Scientist: The target is a nuclear transport factor 2 family protein from Curtobacterium: MTLTMAPDSKVATLTQSAVHGWVERYLLAWRSNERAHIRALFAAEAEYHDGFHDAHWVGRERIVAGWLGRRDWQQGGWTFTWDVLSVSDTYAVIAGVANYRQHGSFGNIWTVHFDRSGRCHRLHIVSEPVSAHPRSES

The starting minibinder is: MTREEMLRLMRRLQEELDLPPESVERLERMLEEYDPDEPVVFSGDFTPEEVAVFSFVAFLYRRSR

Structure prediction before any mutation:
């Protein structure tokens, strides 16, 4: 009998549900801009890279500060529609469209690497302006 | 969006993510063979960056149709 009933806890396998939950918490932090919500997403030494915003932050506290420094993009309202495109053992790829009332629409691809606790230790965001109303040729 | 616009976007993303030459060659070959009416299949050992770049270009292309 295994005294702990804990097989080596190879629960490091990332699931669709875990990734979906993490993105939901990201959206909560995005809506709230509460330091605690932002902090809960990232490992202490996490990296955040978004070349469109020239954001290259190393360390959770630098990420919190940078995130809060960009809050003005949210003025007037915003939406984000998204889907989890793939889930591997330690990372996931998410695609979405962010619509900002005052800045337009941006296609997004996120590569999110997770640590064993389920926190992000590296986030890379690539963005591209897109039309708000998808159409051929328009 | 046009094929030239797709290639330009893909090249910009490859530069932004600093992809190695073999990744660049692989992705550009995939784009040459890309059929928007077929599922994209990543056979072999693609890196997270390769998957993200091509998926994004295809996502934006399909959105523009």
């Amino acid at each position: 009998m295994t005294l702990t009933m804990a097989p080596d806890s190879k629960v490091a396998t990332l699931t669709q549900s875990a990734v979906h939950g993490w993105v939901e918490r990201y959206l909560l932090a995005w809506r709230s801009n509460e330091r605690a919500h932002i902090r809960a997403l990232f490992a202490a030494e996490a990296e955040y890279h978004d070349g469109f915003h020239d954001a290259h932050w190393v360390g959770r506290e630098r990420i919190v500060a940078g995130w809060l420094g960009r809050r003005d993009w949210q003025q007037g309202g915003w939406t984000f529609t998204w889907d989890v495109l793939s889930v591997s053992d330690t990372y996931a790829v998410i695609a979405g469209v962010a619509n900002y009332r005052q800045h337009g629409s941006f296609g997004n691809i996120w590569t999110v690497h997770f640590d064993r606790s389920g926190r992000c230790h590296r986030l890379h965001i690539v963005s591209e302006p897109v039309s708000a109303h998808p159409r051929s040729e328009s | 969006m046009t094929r030239e616009e797709m290639l330009r976007l893909m090249r910009r993303l490859q530069e932004e993510l600093d992809l190695p030459p073999e990744s660049v060659e692989r992705l550009e070959r995939m784009l040459e063979e890309y059929d928007p009416d077929e599922p994209v299949v990543f056979s072999g050992d693609f890196t997270p960056e390769e998957v993200a770049v091509f998926s994004f270009v295809a996502f934006l292309y399909r959105r523009s149709r």

Colleague: Every structure and binding outcome discussed here is a computational prediction, not a measurement.

Scientist: Binder Leu60, in helix 3, rests against the target's Glu128. Is the binder improved by Leu60Phe?

Colleague: It appears not; predicted binding worsens, so the starting design stays the baseline. The candidate has no reliable docked position. Perhaps a rigid ring fits poorly where the smaller leucine sits.

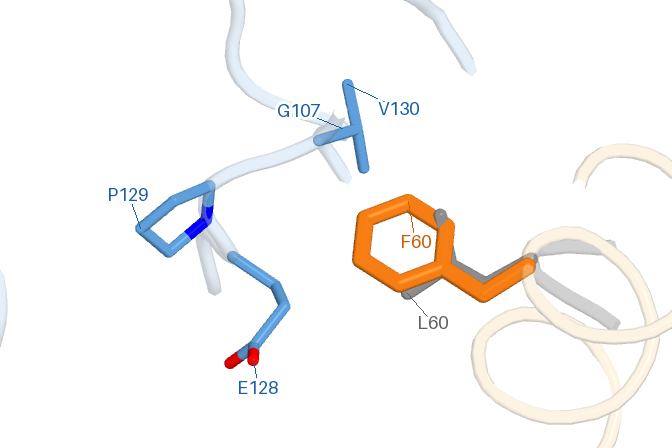
Leu60Phe, overlaid on the earlier design's pose near target Glu128 and Val130, with the old side chain gray, the new one orange and target residues blue. In every panel, a dashed line is a polar contact in that particular model; the discussion ignores those that don't recur across predictions.

Scientist: Glu16 in helix 1 grazes target Gly51, Phe52, Ile125 and Val126, while Ser55 in helix 3 brushes target Leu85. Could you say whether Glu16Gln/Ser55Leu is favourable?

Colleague: Yes, highly favourable in the predictions, and it becomes the baseline. Leu55 lies against target Leu85 and Val93, while Gln16 only skims Val126. Binder Leu17 loses its packing with target His124, and binder Arg63 with target Pro134. Covering a hydrophobic patch with leucine plausibly helps, but removing the charge at 16 may matter too.

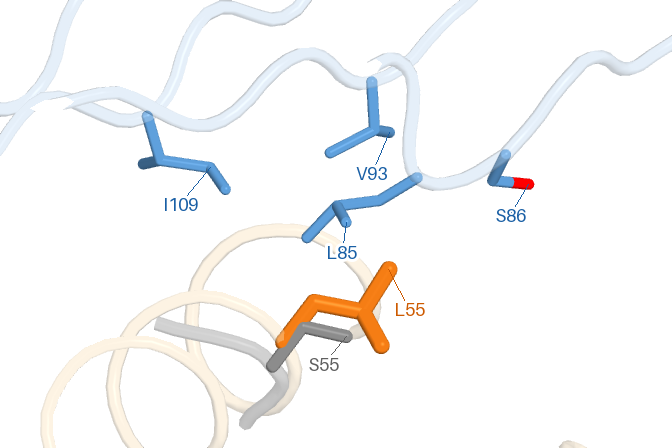
Ser55Leu with target Leu85, Val93 and Ile109.

Scientist: Leu17 in helix 1 still contacts target Val126. Would Leu17Ala bind less well than the baseline?

Colleague: No, it is predicted to bind better, and we keep it. Ala17 hardly reaches target His124 and Val126, but binder Leu13 now packs against Val126, and Gln16 against target Phe52 and Val126. The smaller side chain may let its neighbours settle closer.

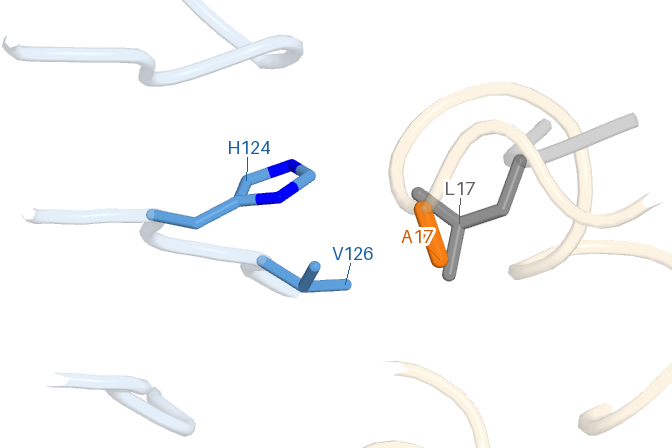
Leu17Ala with target His124 and Val126.

Scientist: The binder's Val51, in helix 3, lightly touches target Tyr91 and Val93. Does Val51Ile improve things?

Colleague: It appears not; predicted binding is about the same, so valine stays. Isoleucine only grazes Tyr91, and its extra carbon seems to find nothing useful to cover.

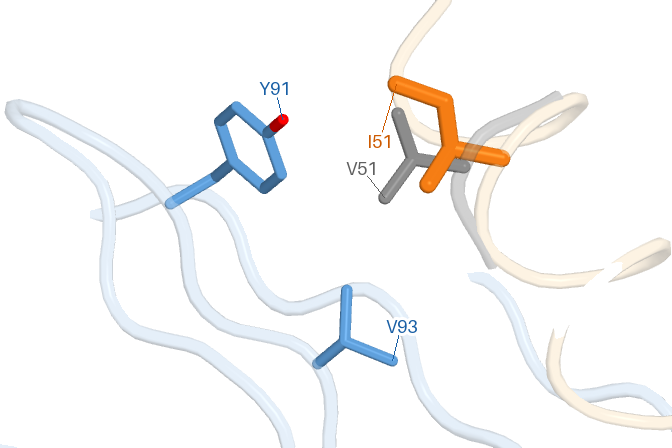
Val51Ile with target Tyr91 and Val93.

Scientist: Leu9 in helix 1 contacts target Glu128. In helix 3, Glu49 brushes target His113, Arg122 and His124, Phe56 covers target residues 107–109 and 126–128, and Phe59 covers 95–97. Is Leu9Phe/Glu49Arg/Phe56Asn/Phe59Asn favourable?

Colleague: No, it is predicted to be very unfavourable, and the baseline stands. No dependable complex emerges. Replacing both rings with small polar amides probably removes much of the hydrophobic contact, though the other changes could contribute.

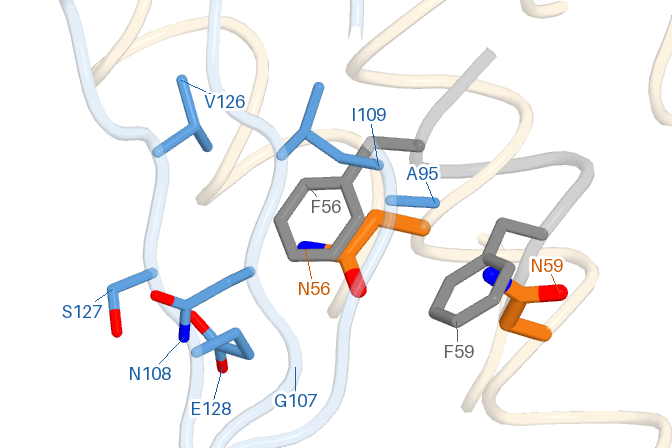
Phe56Asn and Phe59Asn with target Ala95, Ile109, Val126 and Glu128.

Scientist: Take Leu9 again, against target Glu128, and Arg26 in helix 2, which has no lasting target contact. Would Leu9Val/Arg26Ala bind less well?

Colleague: Yes, the model says less well, so it is dropped. Val9 scarcely reaches Glu128, and Ala26 stays off the interface. The cost could lie in that lighter contact or in an effect of Ala26 on the binder itself.

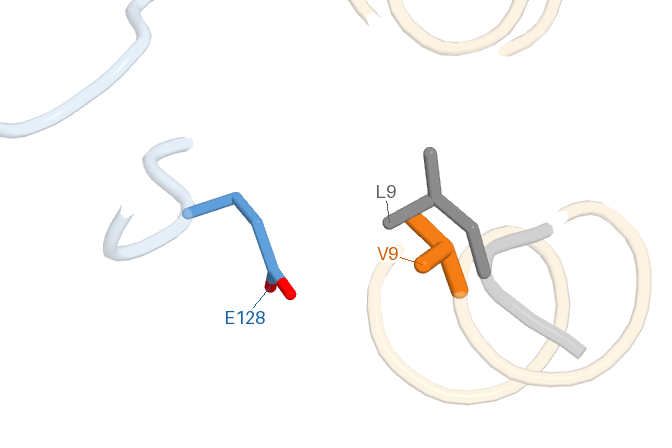
Leu9Val with target Glu128.

Scientist: In helix 1, Arg12 forms a salt bridge with target Glu128, and Gln14 has no regular partner on the target. Leu55 sits on target Leu85 and Val93. Is the binder improved by Arg12Val/Gln14Ala/Leu55Gln?

Colleague: It appears not; computed binding worsens sharply, and we discard it. Its placement is uncertain. Valine cannot form the salt bridge, and glutamine brings a polar group to a hydrophobic patch; either could be responsible.

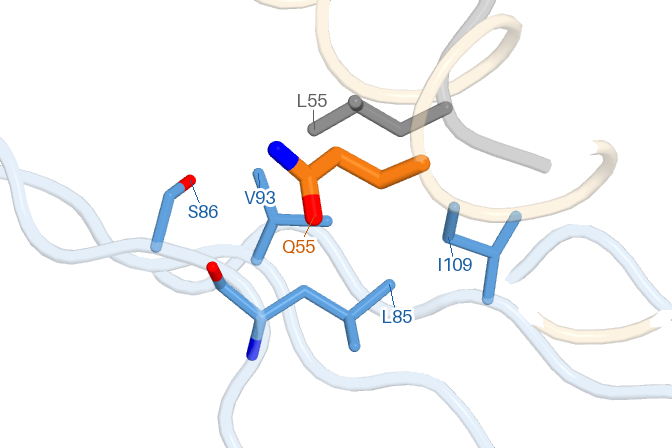
Leu55Gln with target Leu85, Val93 and Ile109.

Scientist: Leu13 leans on target Val126, whereas Met10 in helix 1 and Arg62 in helix 3 make no persistent target contact. Is Met10Leu/Leu13Ala/Arg62Leu favourable?

Colleague: Yes, it is predicted to be favourable, and it is the new baseline. Ala13 just skims Val126, neither new leucine engages the target, and binder Leu55 loses its packing with target Val93. These contacts don't explain the gain.

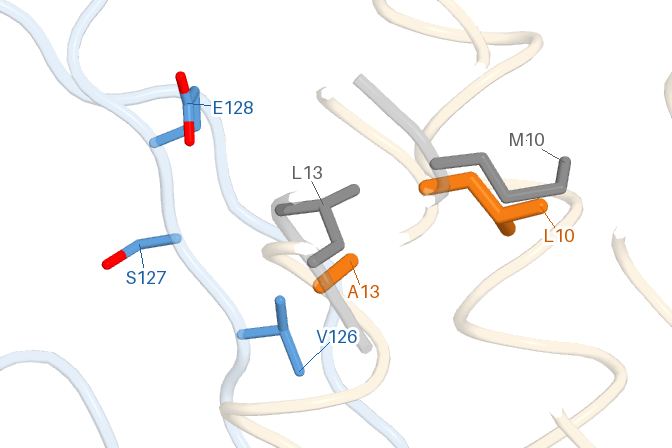
Leu13Ala and Met10Leu with target Val126, Ser127 and Glu128.

Scientist: Phe56 nestles among target Gly107, Asn108, Ile109, Val126, Ser127 and Glu128. Would Phe56Tyr bind less well than the baseline?

Colleague: Yes, far less well by prediction, so phenylalanine stays. Tyr56 keeps only Ile109 and picks up target Ala95. Binder Phe59 trades target Gly96 and Val97 for Leu85, and binder Arg63 also loses Val97. The site apparently cannot accommodate the added hydroxyl, which seems to displace the ring and disturb its neighbours.

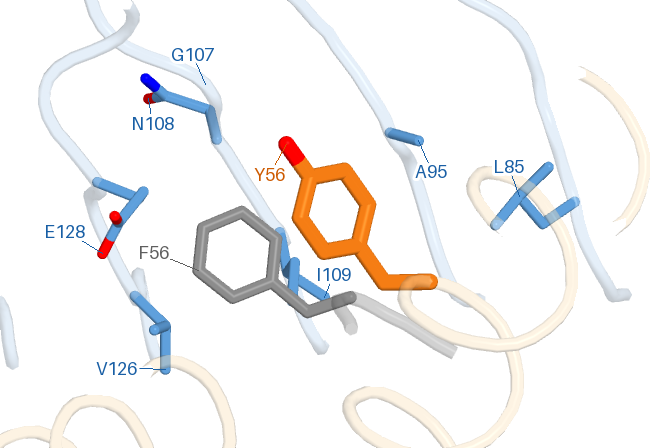
Phe56Tyr with target Ala95, Gly107, Ile109 and Val126.

Scientist: Leu9 meets target Glu128. Gln16 lies against target Gly51, Phe52 and Val126 and hydrogen-bonds to Ser127's backbone. In helix 3, Pro48 rests on target Tyr91 and His113, while Arg63 contacts target Val97 and Pro134 and hydrogen-bonds to Ser131's backbone. Does Leu9His/Gln16Glu/Pro48Leu/Arg63Lys improve the binder?

Colleague: It appears not; predicted binding is much worse, and the baseline holds. The model cannot place it with confidence. Glutamate lacks glutamine's hydrogen-bond-donating amide, and lysine is shorter than arginine, so backbone bonds may suffer, but no change is isolated.

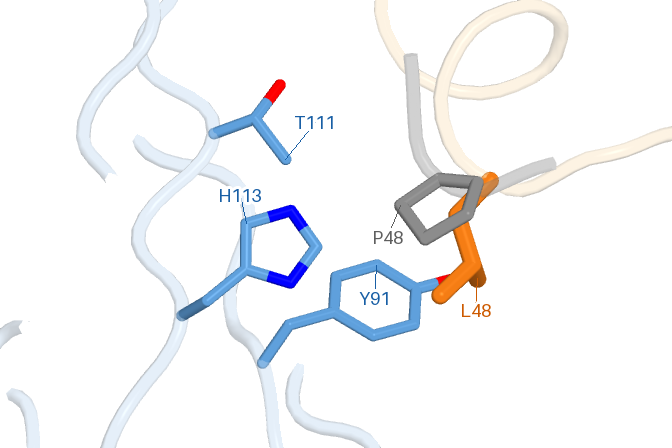
Pro48Leu, overlaid on the earlier design's pose, with target Tyr91, Thr111 and His113.

Scientist: Leu9 and Arg12 both engage target Glu128, Gln16 bonds to target Ser127, and the binder's Ala52 in helix 3 touches target Val93. Could you say whether Leu9Tyr/Arg12Glu/Gln16Asn/Ala52Ser is favourable?

Colleague: No, strongly unfavourable as modelled, so it is set aside. There is no trustworthy pose to inspect. Glu12 would put like charges where the salt bridge is, and the shorter Asn16 might not reach the backbone.

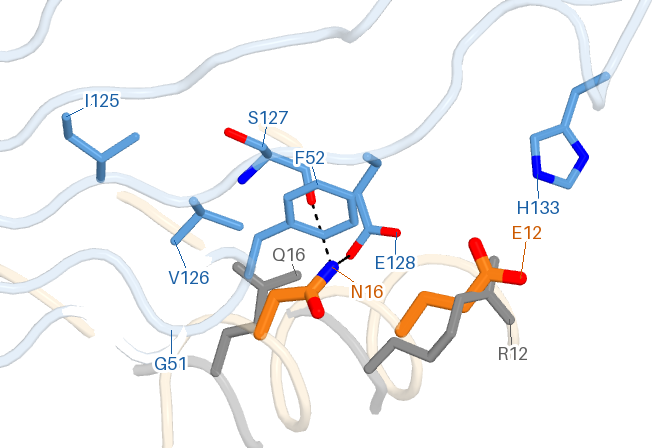
Gln16Asn and Arg12Glu with target Phe52, Val126, Ser127 and Glu128.

Scientist: Asp18 and Tyr34 are in binder loops, neither in steady contact with the target. Would Asp18Gly/Tyr34Thr bind less well?

Colleague: Yes, it is expected to bind far less well, and neither change is kept. No convincing docking is found. Direct contacts offer no explanation; an effect on the binder's own fold is possible.

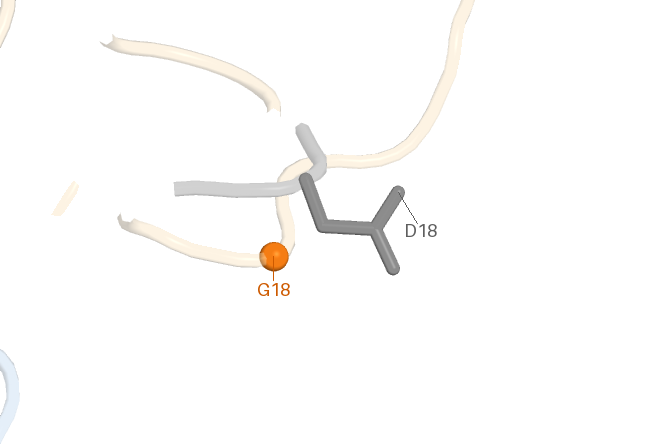
Asp18Gly, with no target residue near enough to draw.

Scientist: Gln16 and Arg63 bond to the target backbone, Pro48 sits on target Tyr91 and His113, and Leu60 touches target Glu128 and Val130. Is the binder improved by Gln16Glu/Pro48His/Leu60His/Arg63Tyr?

Colleague: It appears not; predicted binding falls steeply, leaving the baseline as it is. The binding arrangement is unresolved. Both backbone bonds are at risk and polar rings replace nonpolar side chains, so there are several possible causes.

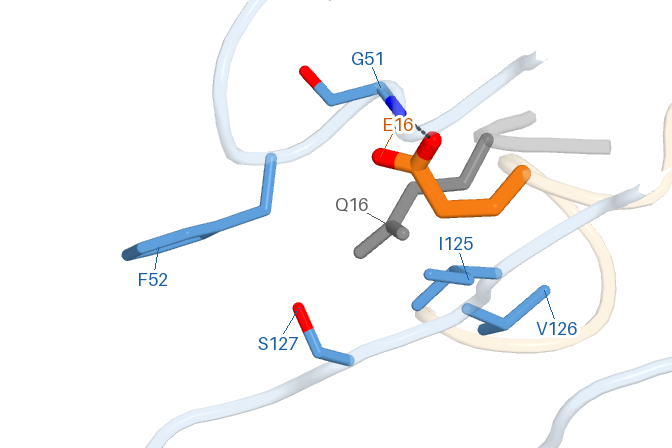
Gln16Glu with target Gly51, Phe52, Val126 and Ser127.

Scientist: Along helix 1, Leu9 contacts target Glu128, Ala13 grazes target Val126, Gln16 bonds to target Ser127, and Ala17 brushes target His124 and Val126. Is Leu9Lys/Ala13Leu/Gln16Leu/Ala17Tyr favourable?

Colleague: No, the prediction is very unfavourable, and we leave it. Tyr17 packs against His124 and Val126, but Lys9, Leu13 and Leu16 make only glancing contact, and the binder shifts. Phe59 gains target Leu85, while Phe56 loses Val126 and Ser127, and Glu49 loses a hydrogen bond to target His113. Added bulk in helix 1 may pry helix 3 out of place, and Leu16's side chain cannot hydrogen-bond.

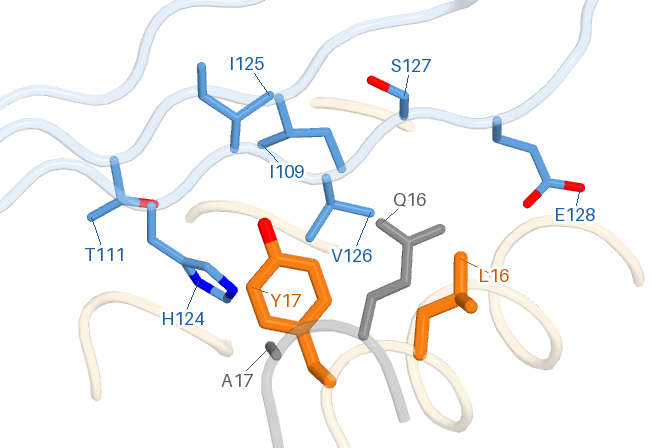
Gln16Leu and Ala17Tyr with target His124, Val126, Ser127 and Glu128.

Scientist: Ala13 is just within reach of target Val126, and Arg63 contacts target Val97, Pro134 and Ser131. Would Ala13Val/Arg63Tyr bind less well?

Colleague: Yes, much less well in the model, so the baseline remains. Val13 packs against Val126, Tyr63 against target Val97 and Val130, and Gln16 gains a hydrogen bond to target Phe52's backbone. However, the Ser131 bond is gone. That loss may outweigh the new contacts, or the branched valine may suit its helix poorly.

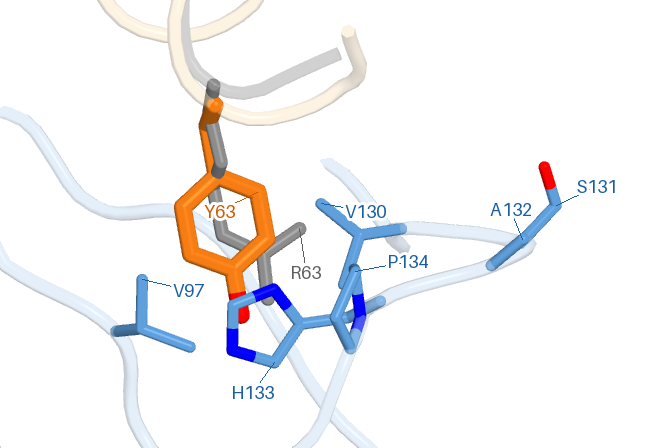
Arg63Tyr with target Val97, Val130, Ser131 and Pro134.

Scientist: Leu9 rests on target Glu128. Asp18 and Pro20 in a loop, and Val24 in helix 2, have no stable target contacts. Does Leu9Val/Asp18Gly/Pro20Ser/Val24Ala improve the binder?

Colleague: It appears so; predicted binding improves, and all four changes enter the baseline. Val9 packs against Glu128, the other three stay off the target, and Gln16 gains the bond to target Phe52's backbone. An altered loop may seat helix 1 better. Yet Val9, Gly18 and that bond each appear in earlier, poorer candidates, so context seems to matter.

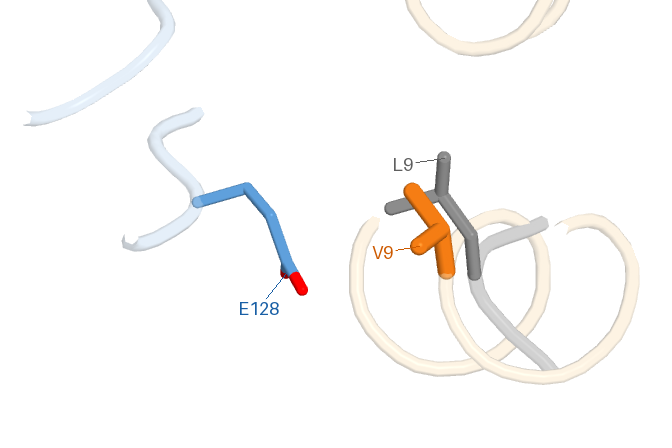
Leu9Val with target Glu128.

Scientist: Pro48, near the start of helix 3, lies against target Tyr91 and His113. Is Pro48Arg a favourable change?

Colleague: No, it is computed to be highly unfavourable, so proline stays. The candidate finds no credible pose. A compact, rigid proline probably suits both the helix start and those target rings better than a long, charged chain.

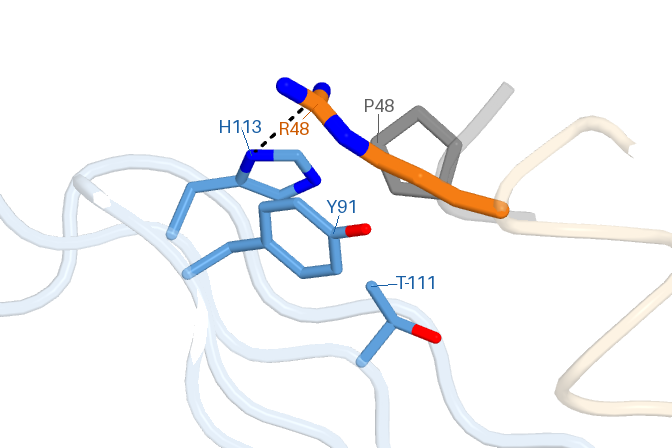
Pro48Arg with target Tyr91, Thr111 and His113.

Scientist: Next to Pro48 and its contacts with target Tyr91 and His113, Glu49 hydrogen-bonds to His113 and touches target His124. Phe59 covers target Ala95, Gly96 and Val97. Would Pro48Ile/Glu49Arg/Phe59Tyr bind less well?

Colleague: Yes, far less well according to the prediction, and it is rejected. Its docking is too uncertain to read. Losing proline may suffice, though reversing the charge at 49 or bringing a hydroxyl to a nonpolar patch could also hurt.

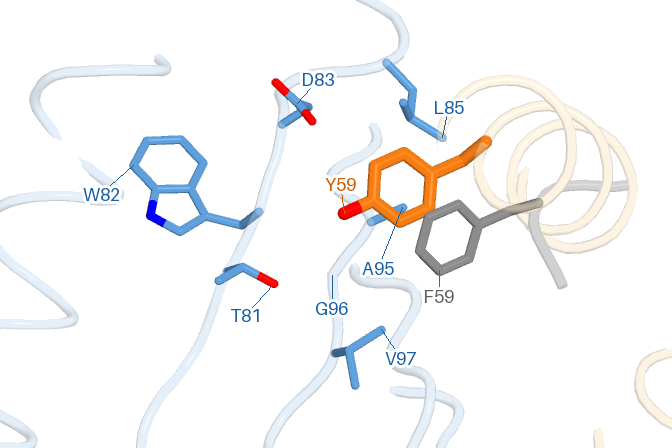
Phe59Tyr with target Leu85, Ala95, Gly96 and Val97.

Scientist: Glu22 in helix 2 has no sustained contact with the target. Is the binder improved by Glu22Ala?

Colleague: It appears not; predicted binding is essentially unchanged, and glutamate stays. Alanine doesn't engage the target either, which probably explains the indifference.

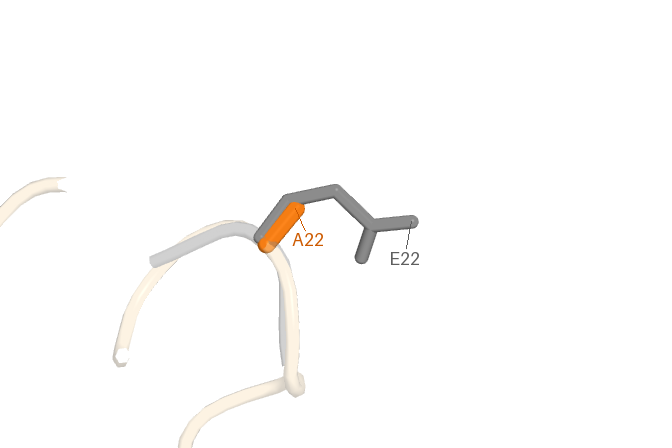
Glu22Ala, with no target residue close enough to show.

Scientist: Which design is best overall?

Colleague: The one carrying Leu9Val/Met10Leu/Leu13Ala/Glu16Gln/Leu17Ala/Asp18Gly/Pro20Ser/Val24Ala/Ser55Leu/Arg62Leu. It is predicted to bind far better than the start, with a confidently modelled interface. Its sequence is: MTREEMLRVLRRAQEQAGLSPESAERLERMLEEYDPDEPVVFSGDFTPEEVAVFLFVAFLYLRSR

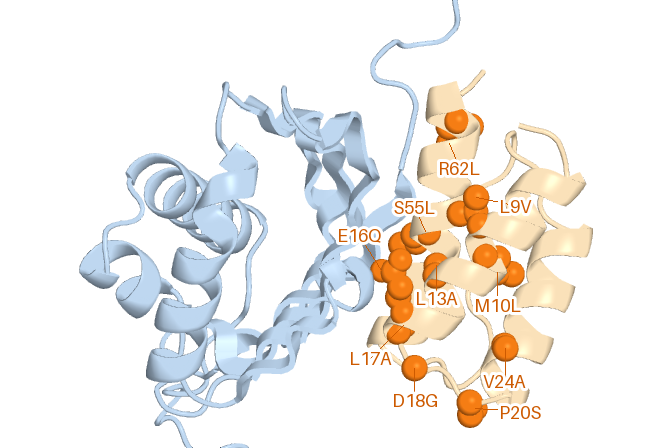
The whole final complex, with the target pale blue, the binder pale orange and side chains that differ from the start as orange spheres.

Scientist: What does this target want from a binder?

Colleague: The predictions favour a largely hydrophobic helix 3 against the target's strands. That means Pro48 on target Tyr91 and His113, Ala52 on Val93, Leu55 on Leu85, Phe56 between residues 107–109 and 126–128, Phe59 over 95–97, and Leu60 against Glu128.

Around these, they favour well-placed polar partners: Arg12 pairing with target Glu128, Glu49 bonding to His113, Gln16 to the backbone of Phe52 and Ser127, and Arg63 to that of Ser131. Small side chains at binder positions 13 and 17 appear to suit helix 1, with valine or leucine at 9. Many of these preferences are inferred from grouped changes.

Single changes give the clearest warnings: the predictions disfavour tyrosine at 56, arginine at 48 and phenylalanine at 60. They also suggest avoiding a bulkier helix 1, and treating the loops with care even where they don't touch the target.